Engineer: How does a nanobody grip a site made mostly of loops, where exposed backbone and small hydrophobic patches sit among charged side chains? The target is an ADP-ribosylglycohydrolase from Rhodobacterales.

Target sequence: MSAAPGHFCPACGTPLKPFLRYPWHLCKDCRDRAVDGAGRALGFGNEGLSGGFMFRYAEDGADDDGWIPCRAVIALVDLRPVYITEARFGGVVAEPLMDRRLADLDRVHDLRRREKVAKAEPGPGPRGRPFSKG

Starting nanobody: QVQLQESGGGLVQAGGSLRLSCAASGNIYSNNVMGWYRQAPGKEREFVASITSGGSTYYADSVKGRFTISRDNAKNTVYLQMNSLKPEDTAVYYCAVLNIPRRGGRSSKLYWGQGTQVTVSS

This is the structural model for those sequences.
């Protein structure tokens, strides 16, 4: 017997299985329609099997070089602020933005602004570093 | 292109009421969200309320029970009835419209009004 609905998506109301660590989580469809402060569509993912979180702008094409690693983003679903981050043990979760999240914004991008987060220019790091340095 | 015209702001005593309106014109998609944000001096712009074209409403905790958002889909107009106003509600109130495209790769378009001042005197 499936569990009785103990949770509903805060954005669309669809019944969801409880997720005790993220009790206010949005369904995948509502999370996936999150936008920035200019309405740009976003994509979310994990950096690898060990976890990590990253986002991208859907308009930047299909290439993998558009991803921006971070801890979380603040974005908009139906104009409502949501916090989107890595779920514990993998995956992506979104919840309505709560005050506790504002206490620590290290590596959090607040995307409610109109300006895109600038992707760092390639620098003298891996690309500029000579591999055959004498 | 979408144009937003806000009205209804002003000065009111604490405990009073105001009704904000925002008419949207231009290319409004059938699936859209209209809403209100506000910005007090020295603070970041904050969410107040939103309403989908299907009628679902959302409110910031600070305004629940005092503010009511509604819309007239035929006029593409959103309203914010603000009751029991407090000095803390003093801000410029911005109308917002989010056009939501069908799935398949087009970005939403998010439009902002120029704002209307609401001042609540103690």
């Amino acid at each position: 017997m499936s569990a009785a609905p103990g949770h509903f998506c805060p954005a669309c109301g669809t019944p969801l299985k409880p997720f005790l660590r993220y009790p206010w989580h949005l369904c995948k469809d509502c999370r996936d329609r999150a936008v920035d402060g200019a309405g740009r569509a976003l994509g979310f993912g994990n950096e690898g099997l060990s976890g990590g979180f990253m986002f991208r702008y859907a308009e930047d094409g299909a290439d993998d070089d558009g991803w921006i690693p971070c801890r979380a983003v603040i974005a908009l679903v139906d104009l409502r602020p949501v916090y989107i981050t890595e779920a514990r043990f993998g995956g992506v979760v979104a919840e309505p933005l709560m005050d506790r999240r504002l206490a620590d914004l290290d590596r959090v991008h607040d995307l409610r602004r109109r300006e895109k987060v600038a992707k760092a220019e390639p620098g003298p790091g891996p690309r500029g570093r000579p591999f055959s340095k004498g | 292109q979408v144009q937003l015209q806000e009205s209804g702001g002003g000065l009111v005593q604490a405990g009073g009421s105001l009704r904000l309106s925002c008419a949207a014109s231009g290319n409004i998609y059938s699936n859209n969200v209209m809403g209100w944000y506000r910005q007090a001096p020295g603070k970041e712009r904050e969410f107040v309320a939103s309403i989908t074209s299907g009628g679902s409403t959302y409110y910031a905790d600070s305004v629940k029970g005092r503010f009511t958002i509604s819309r007239d889909n035929a006029k593409n107009t959103v309203y914010l009835q603000m009751n029991s106003l407090k000095p803390e509600d003093t801000a410029v109130y911005y109308c917002a419209v989010l056009n939501i495209p069908r799935r398949g790769g087009r970005s939403s378009k998010l439009y902002w009004g120029q704002g209307t001042q609401v001042t609540v005197s103690s």

Analyst: It has to satisfy the polar groups while covering the greasy ones. Every structure and outcome here is computed, with binding judged from predicted complexes rather than measured. Numbering is sequential along each chain, not by an antibody scheme.

At the start, the binder's V33, F47, S50, A96 and L98 surround target L79. Binder Y37 and S50 hydrogen-bond to the backbone of target L79 and D78 respectively, and binder E44 forms a salt bridge with target R113. Each variant mutates the best binder so far, which we call the parent.

Engineer: Is binding preserved with Y58->Q and G105->Y?

Analyst: No, it's predicted to be reduced. In CDR2, Y58 packs against target A11 and R80 and hydrogen-bonds to the A11 backbone, while G105 in CDR3 has no steady partner. The variant has no reliable placement, so its contacts can't be read and neither mutation can be singled out. The parent stays.

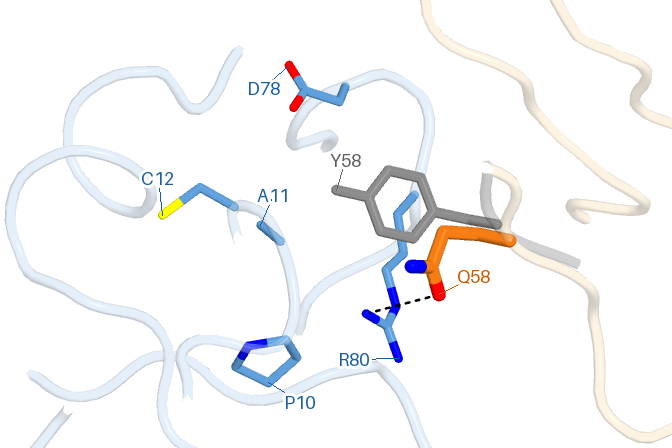
Y58->Q near target A11, D78 and R80, with the old side chain gray, the new one orange and target residues blue. Only one of the repeated predictions is pictured each time, with dashes for its possible hydrogen bonds; the text follows the consensus of the predictions, so the two can differ.

Engineer: Real talk, are T52->V, Y58->F and L110->F bad news for binding?

Analyst: Yes, predicted binding suffers. T52 in CDR2 grazes target D78, and L110 in CDR3 rests on target G37. The mutations strip the hydroxyls from positions 52 and 58 and put a ring at 110. Any of these could matter, but the modelled complex is too uncertain to say which.

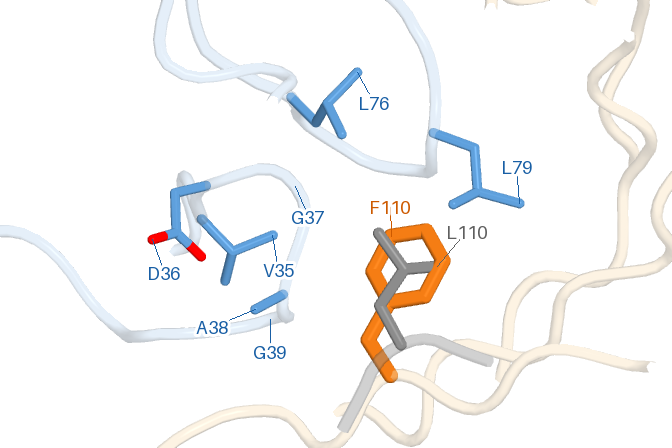
L110->F near target G37, A38 and L79.

Engineer: Are T52->H, S107->G and L110->Y tolerated without loss of affinity?

Analyst: No, the prediction is that affinity is lost. S107 in CDR3 hydrogen-bonds to the backbone of target A41, and glycine has no side chain to offer there. Rings also replace the smaller residues beside target D78 and G37. No dependable binding mode emerges to separate these effects.

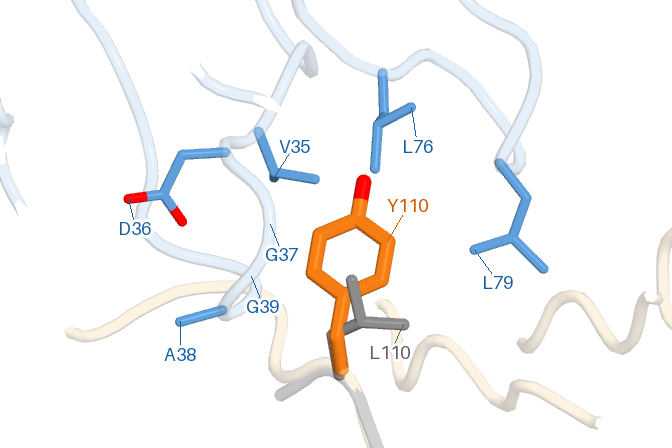
L110->Y near target G37, A38 and L79, with the variant laid onto the parent's pose.

Engineer: What's the likely effect of Y58->W with L98->Y?

Analyst: Likely a loss in binding. L98 in CDR3 lies against target V35 and L79, an aliphatic patch that suits leucine, and Y58 lies against target A11 and R80. Both replacements are bulkier, so crowding is plausible, though the variant's position is too doubtful to show it.

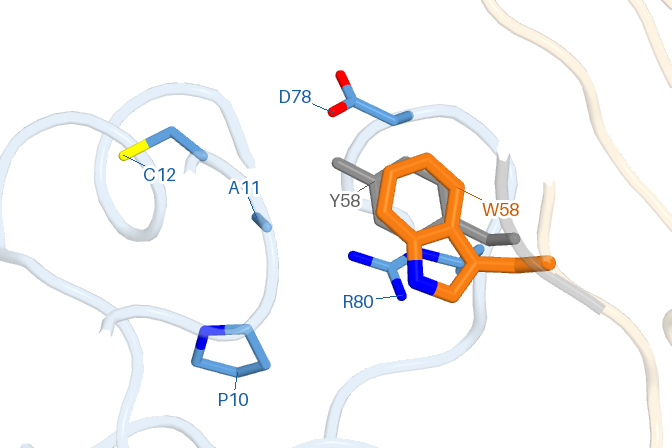
Y58->W near target A11, D78 and R80.

Engineer: Does binding survive V33->K and L110->T?

Analyst: It's predicted to weaken, with no convincing docked arrangement. V33 in CDR1 touches target D78 and L79. Lysine could in principle pair with the aspartate, but it also brings charge beside the leucine. Threonine meanwhile offers less hydrophobic cover for target G37.

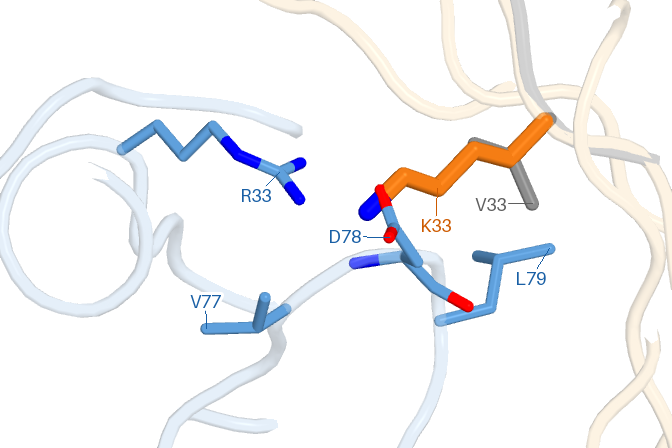
V33->K near target D78 and L79, with the variant laid onto the parent's pose.

Engineer: Is V33->I alone bad news?

Analyst: Yes, modelled binding suffers. Isoleucine adds just a methylene to the valine against target D78 and L79, yet the complex can't be placed with confidence. I infer little room for a longer side chain, which would also fit the lysine result.

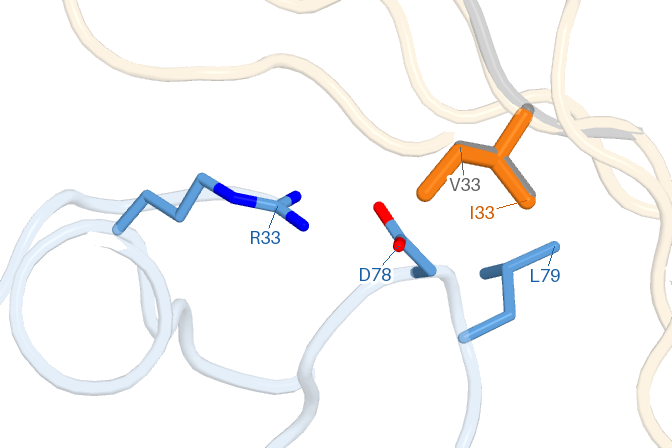
V33->I near target R33, D78 and L79, with the variant laid onto the parent's pose.

Engineer: Are S50->K, T52->N and L110->R tolerated?

Analyst: No, predicted affinity drops. The small S50 in CDR2 hydrogen-bonds to the backbone of target D78 while tucking against L79, and T52 skims D78. Long cations at 50 and over target G37 may fit poorly, but without a trustworthy pose that remains a guess. The starting design is still the parent.

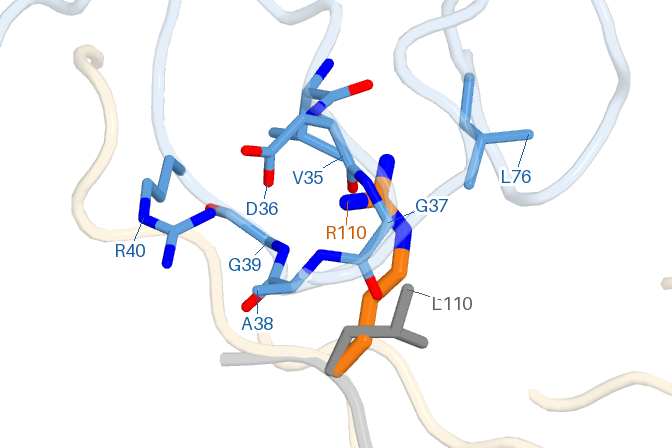
L110->R near target D36, G37 and R40, with the variant laid onto the parent's pose.

Engineer: What should we expect from R103->G and R106->S?

Analyst: Likely a gain in binding, and this variant becomes the parent. Neither CDR3 position holds a steady target contact before or after, and binder S107 even loses its hydrogen bond to target A41, so the contacts don't explain it. Shedding positive charge may help at a site containing target R33, R80 and R114, or the loop may settle differently.

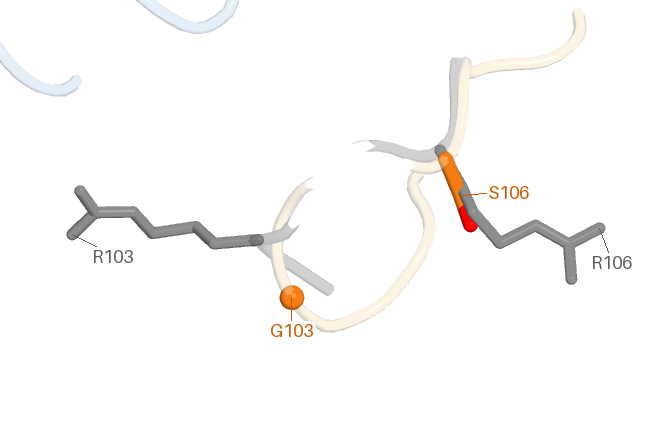
R103->G and R106->S, with no target residue close enough to be drawn.

Engineer: Is binding preserved with T52->L and L110->Y?

Analyst: No, it's predicted to be greatly reduced. In this parent, L110 packs against target G37, A38 and L79, and T52 still brushes target D78. Tyrosine may be too large for that nook, and leucine is a poor partner for a carboxylate. The variant's own contacts are unresolved.

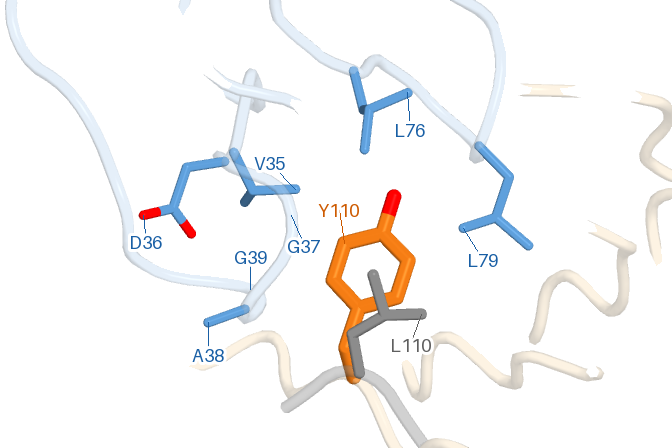
L110->Y near target G37, A38 and L79.

Engineer: Real talk, do L98->V and I100->T spell trouble?

Analyst: Yes, predicted binding suffers badly, and no credible pose remains. Valine may fall short of target V35 and L79, which L98 reaches. I100 in CDR3 only skirts target R33 and D78, but its change to a polar residue could contribute too.

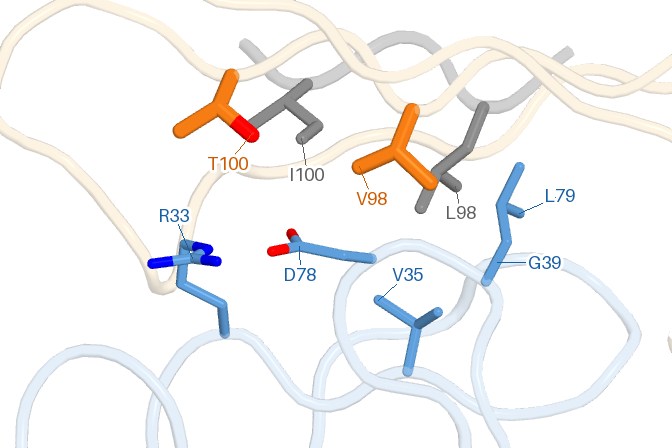
L98->V and I100->T near target R33, V35, D78 and L79.

Engineer: Can the binder take M34->L, A96->M and L110->I without losing affinity?

Analyst: No, the computed loss is large. All three positions border target L79: M34 in CDR1 marginally, A96 and L110 in CDR3 closely. Methionine needs much more room than alanine, and isoleucine moves leucine's branch point. Staying hydrophobic apparently isn't enough, though no firm placement shows which mutation hurts.

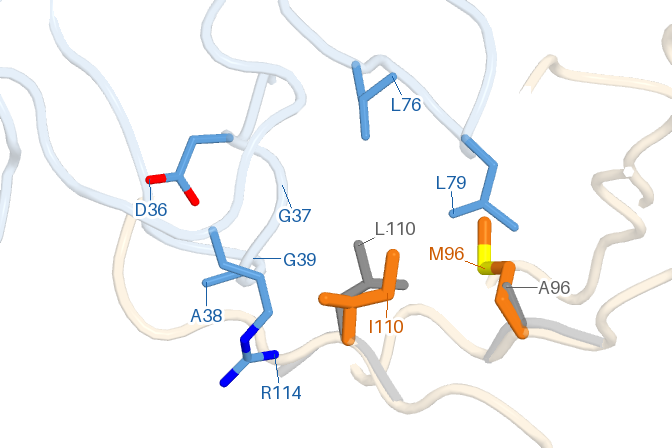
L110->I and A96->M near target G37, L76 and L79, with the variant laid onto the parent's pose.

Engineer: What's the likely effect of G105->Y by itself?

Analyst: Likely a large gain, and it is carried forward. Position 105 has no steady target contact as either residue. Elsewhere, binder Y58 gains a hydrogen bond to target D78, and binder L98 comes off target L79. Replacing a flexible glycine may restrict CDR3 and shift the fit indirectly. The earlier loss with this mutation came alongside Y58->Q, in a parent that still had R103 and R106.

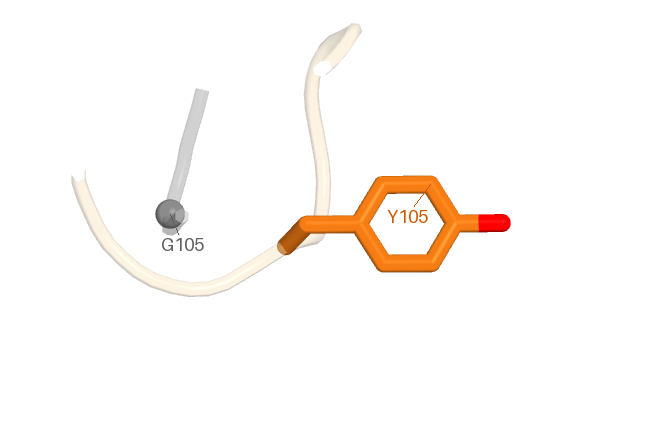
G105->Y, with the old binder laid onto the new pose and no target residue close enough to be drawn.

Engineer: Does binding hold with L98->Y and L110->T?

Analyst: No, it's predicted to fall sharply. L98 now rests on target V35, while L110 covers target G37, A38 and L79 and makes a backbone-to-backbone hydrogen bond with A38. The variant finds no secure seat. With both larger and smaller residues at 98 appearing in weaker variants, leucine may be the best fit there, although neither was tried alone.

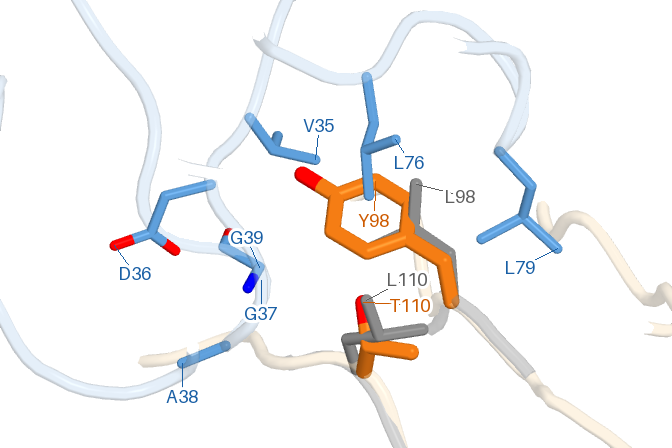
L110->T and L98->Y near target V35, G37 and L79, with the variant laid onto the parent's pose.

Engineer: Is S56->P bad news for binding?

Analyst: Yes, predicted binding suffers, so the parent keeps its serine. This CDR2 position makes no steady target contact either way, but nearby binder Y58 loses its hydrogen bond to target D78. Proline restricts the backbone and may nudge that tyrosine out of position.

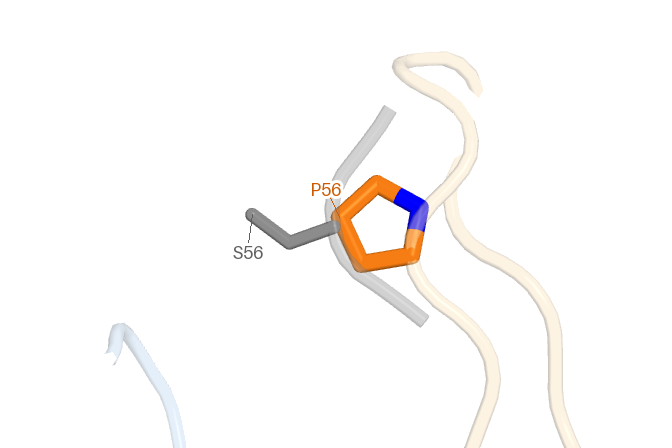
S56->P, with no target residue close enough to be drawn.

Engineer: Is L110->Y tolerated on its own?

Analyst: No, modelled affinity plunges, and this time the cause is a single mutation. Leucine's fit against target G37, A38 and L79, with its backbone bond to A38, gives way to an indeterminate complex. Variants with phenylalanine, threonine, arginine or isoleucine here also fared worse, albeit with other mutations. I infer that this spot favors leucine's particular shape.

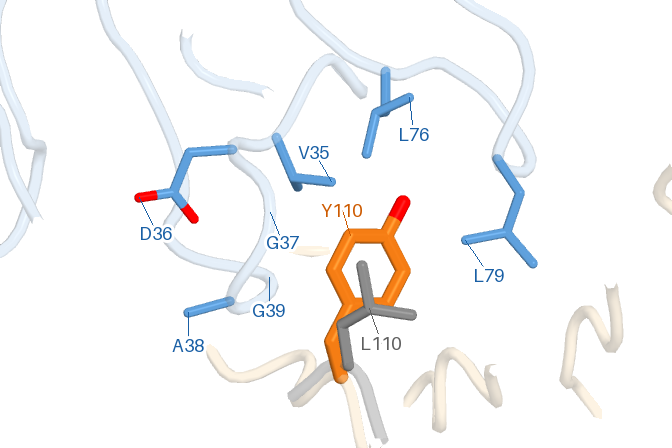
L110->Y near target V35, G37, A38 and L79.

Engineer: What's the likely effect of M34->L, S56->P and Y58->Q together?

Analyst: Likely a gain, making this the new parent. Q58 gives up tyrosine's hydrogen bonds to target A11 and D78, bonding instead to target R80 and the V77 backbone while packing against P10, A11 and R80. An amide suits such surroundings because it can both donate and accept. P56 now touches target C12, and L34, like the methionine, only grazes target L79.

Binder Y59 gains a backbone hydrogen bond to target R80, and binder Y37 now packs against target L79, while binder L110 lets go of target A38 and L79. S56->P was unfavorable alone, and Y58->Q was part of a weaker variant, so their value seems to depend on context. No single mutation gets the credit.

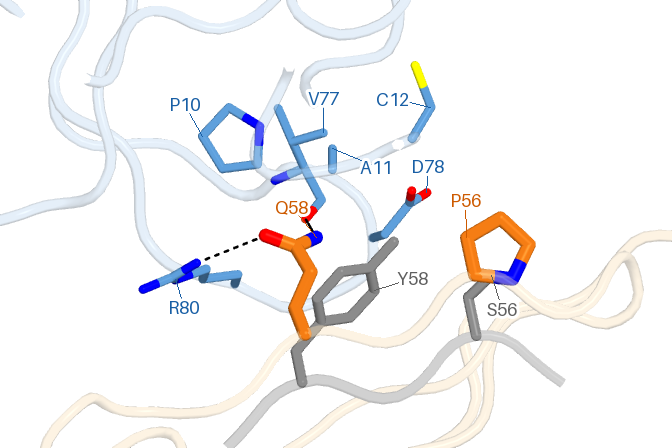
Y58->Q and S56->P near target P10, A11, C12, V77 and R80.

Engineer: Is binding preserved with Y59->W and K109->F?

Analyst: No, a steep reduction is predicted, and the parent stands. Y59 in CDR2 bonds to target R80 through its backbone, and K109 in CDR3 only just reaches target A38. Bulky rings could disturb either loop, but these contacts don't explain the loss, and the variant's placement is unreliable.

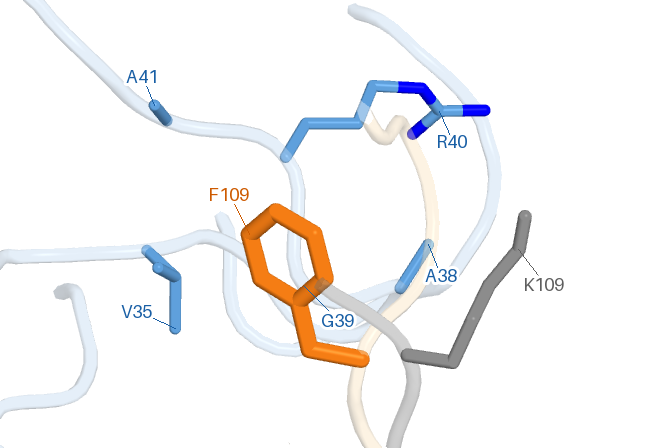
K109->F near target A38, G39 and R40, with the variant laid onto the parent's pose.

Engineer: Which design comes out best overall?

Analyst: The one carrying M34->L, S56->P, Y58->Q, R103->G, G105->Y and R106->S. It has a confidently modelled interface and is predicted to bind far better than the start. In this final complex, binder Y105 packs against target R33.

Final nanobody: QVQLQESGGGLVQAGGSLRLSCAASGNIYSNNVLGWYRQAPGKEREFVASITSGGPTQYADSVKGRFTISRDNAKNTVYLQMNSLKPEDTAVYYCAVLNIPRGGYSSSKLYWGQGTQVTVSS

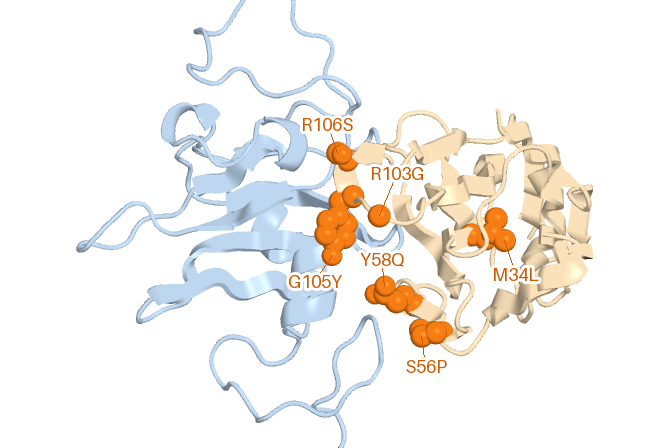
The whole final complex, with the target pale blue, the binder pale orange and side chains that differ from the start as orange spheres.

Engineer: So what does this target want from a binder?

Analyst: The predictions favor a close-fitting pocket around target L79, with the binder's aromatic Y37 and F47, compact V33, S50 and A96, and leucine at 98. They favor leucine at binder position 110 over target G37, and hydrogen bonds from binder Y37 and S50 to the target backbone at L79 and D78.

In CDR2 they favor glutamine at 58, meeting target V77 and R80, together with proline at 56 against target C12, supported by the backbone of binder Y59. In CDR3 they favor tyrosine at 105, with small, uncharged residues replacing the arginines at 103 and 106.

They disfavor lengthening binder V33, putting tyrosine at 110, and introducing P56 alone. Less certainly, since those mutations came in groups, they disfavor other replacements at 98 and 110, and extra bulk or positive charge around target L79.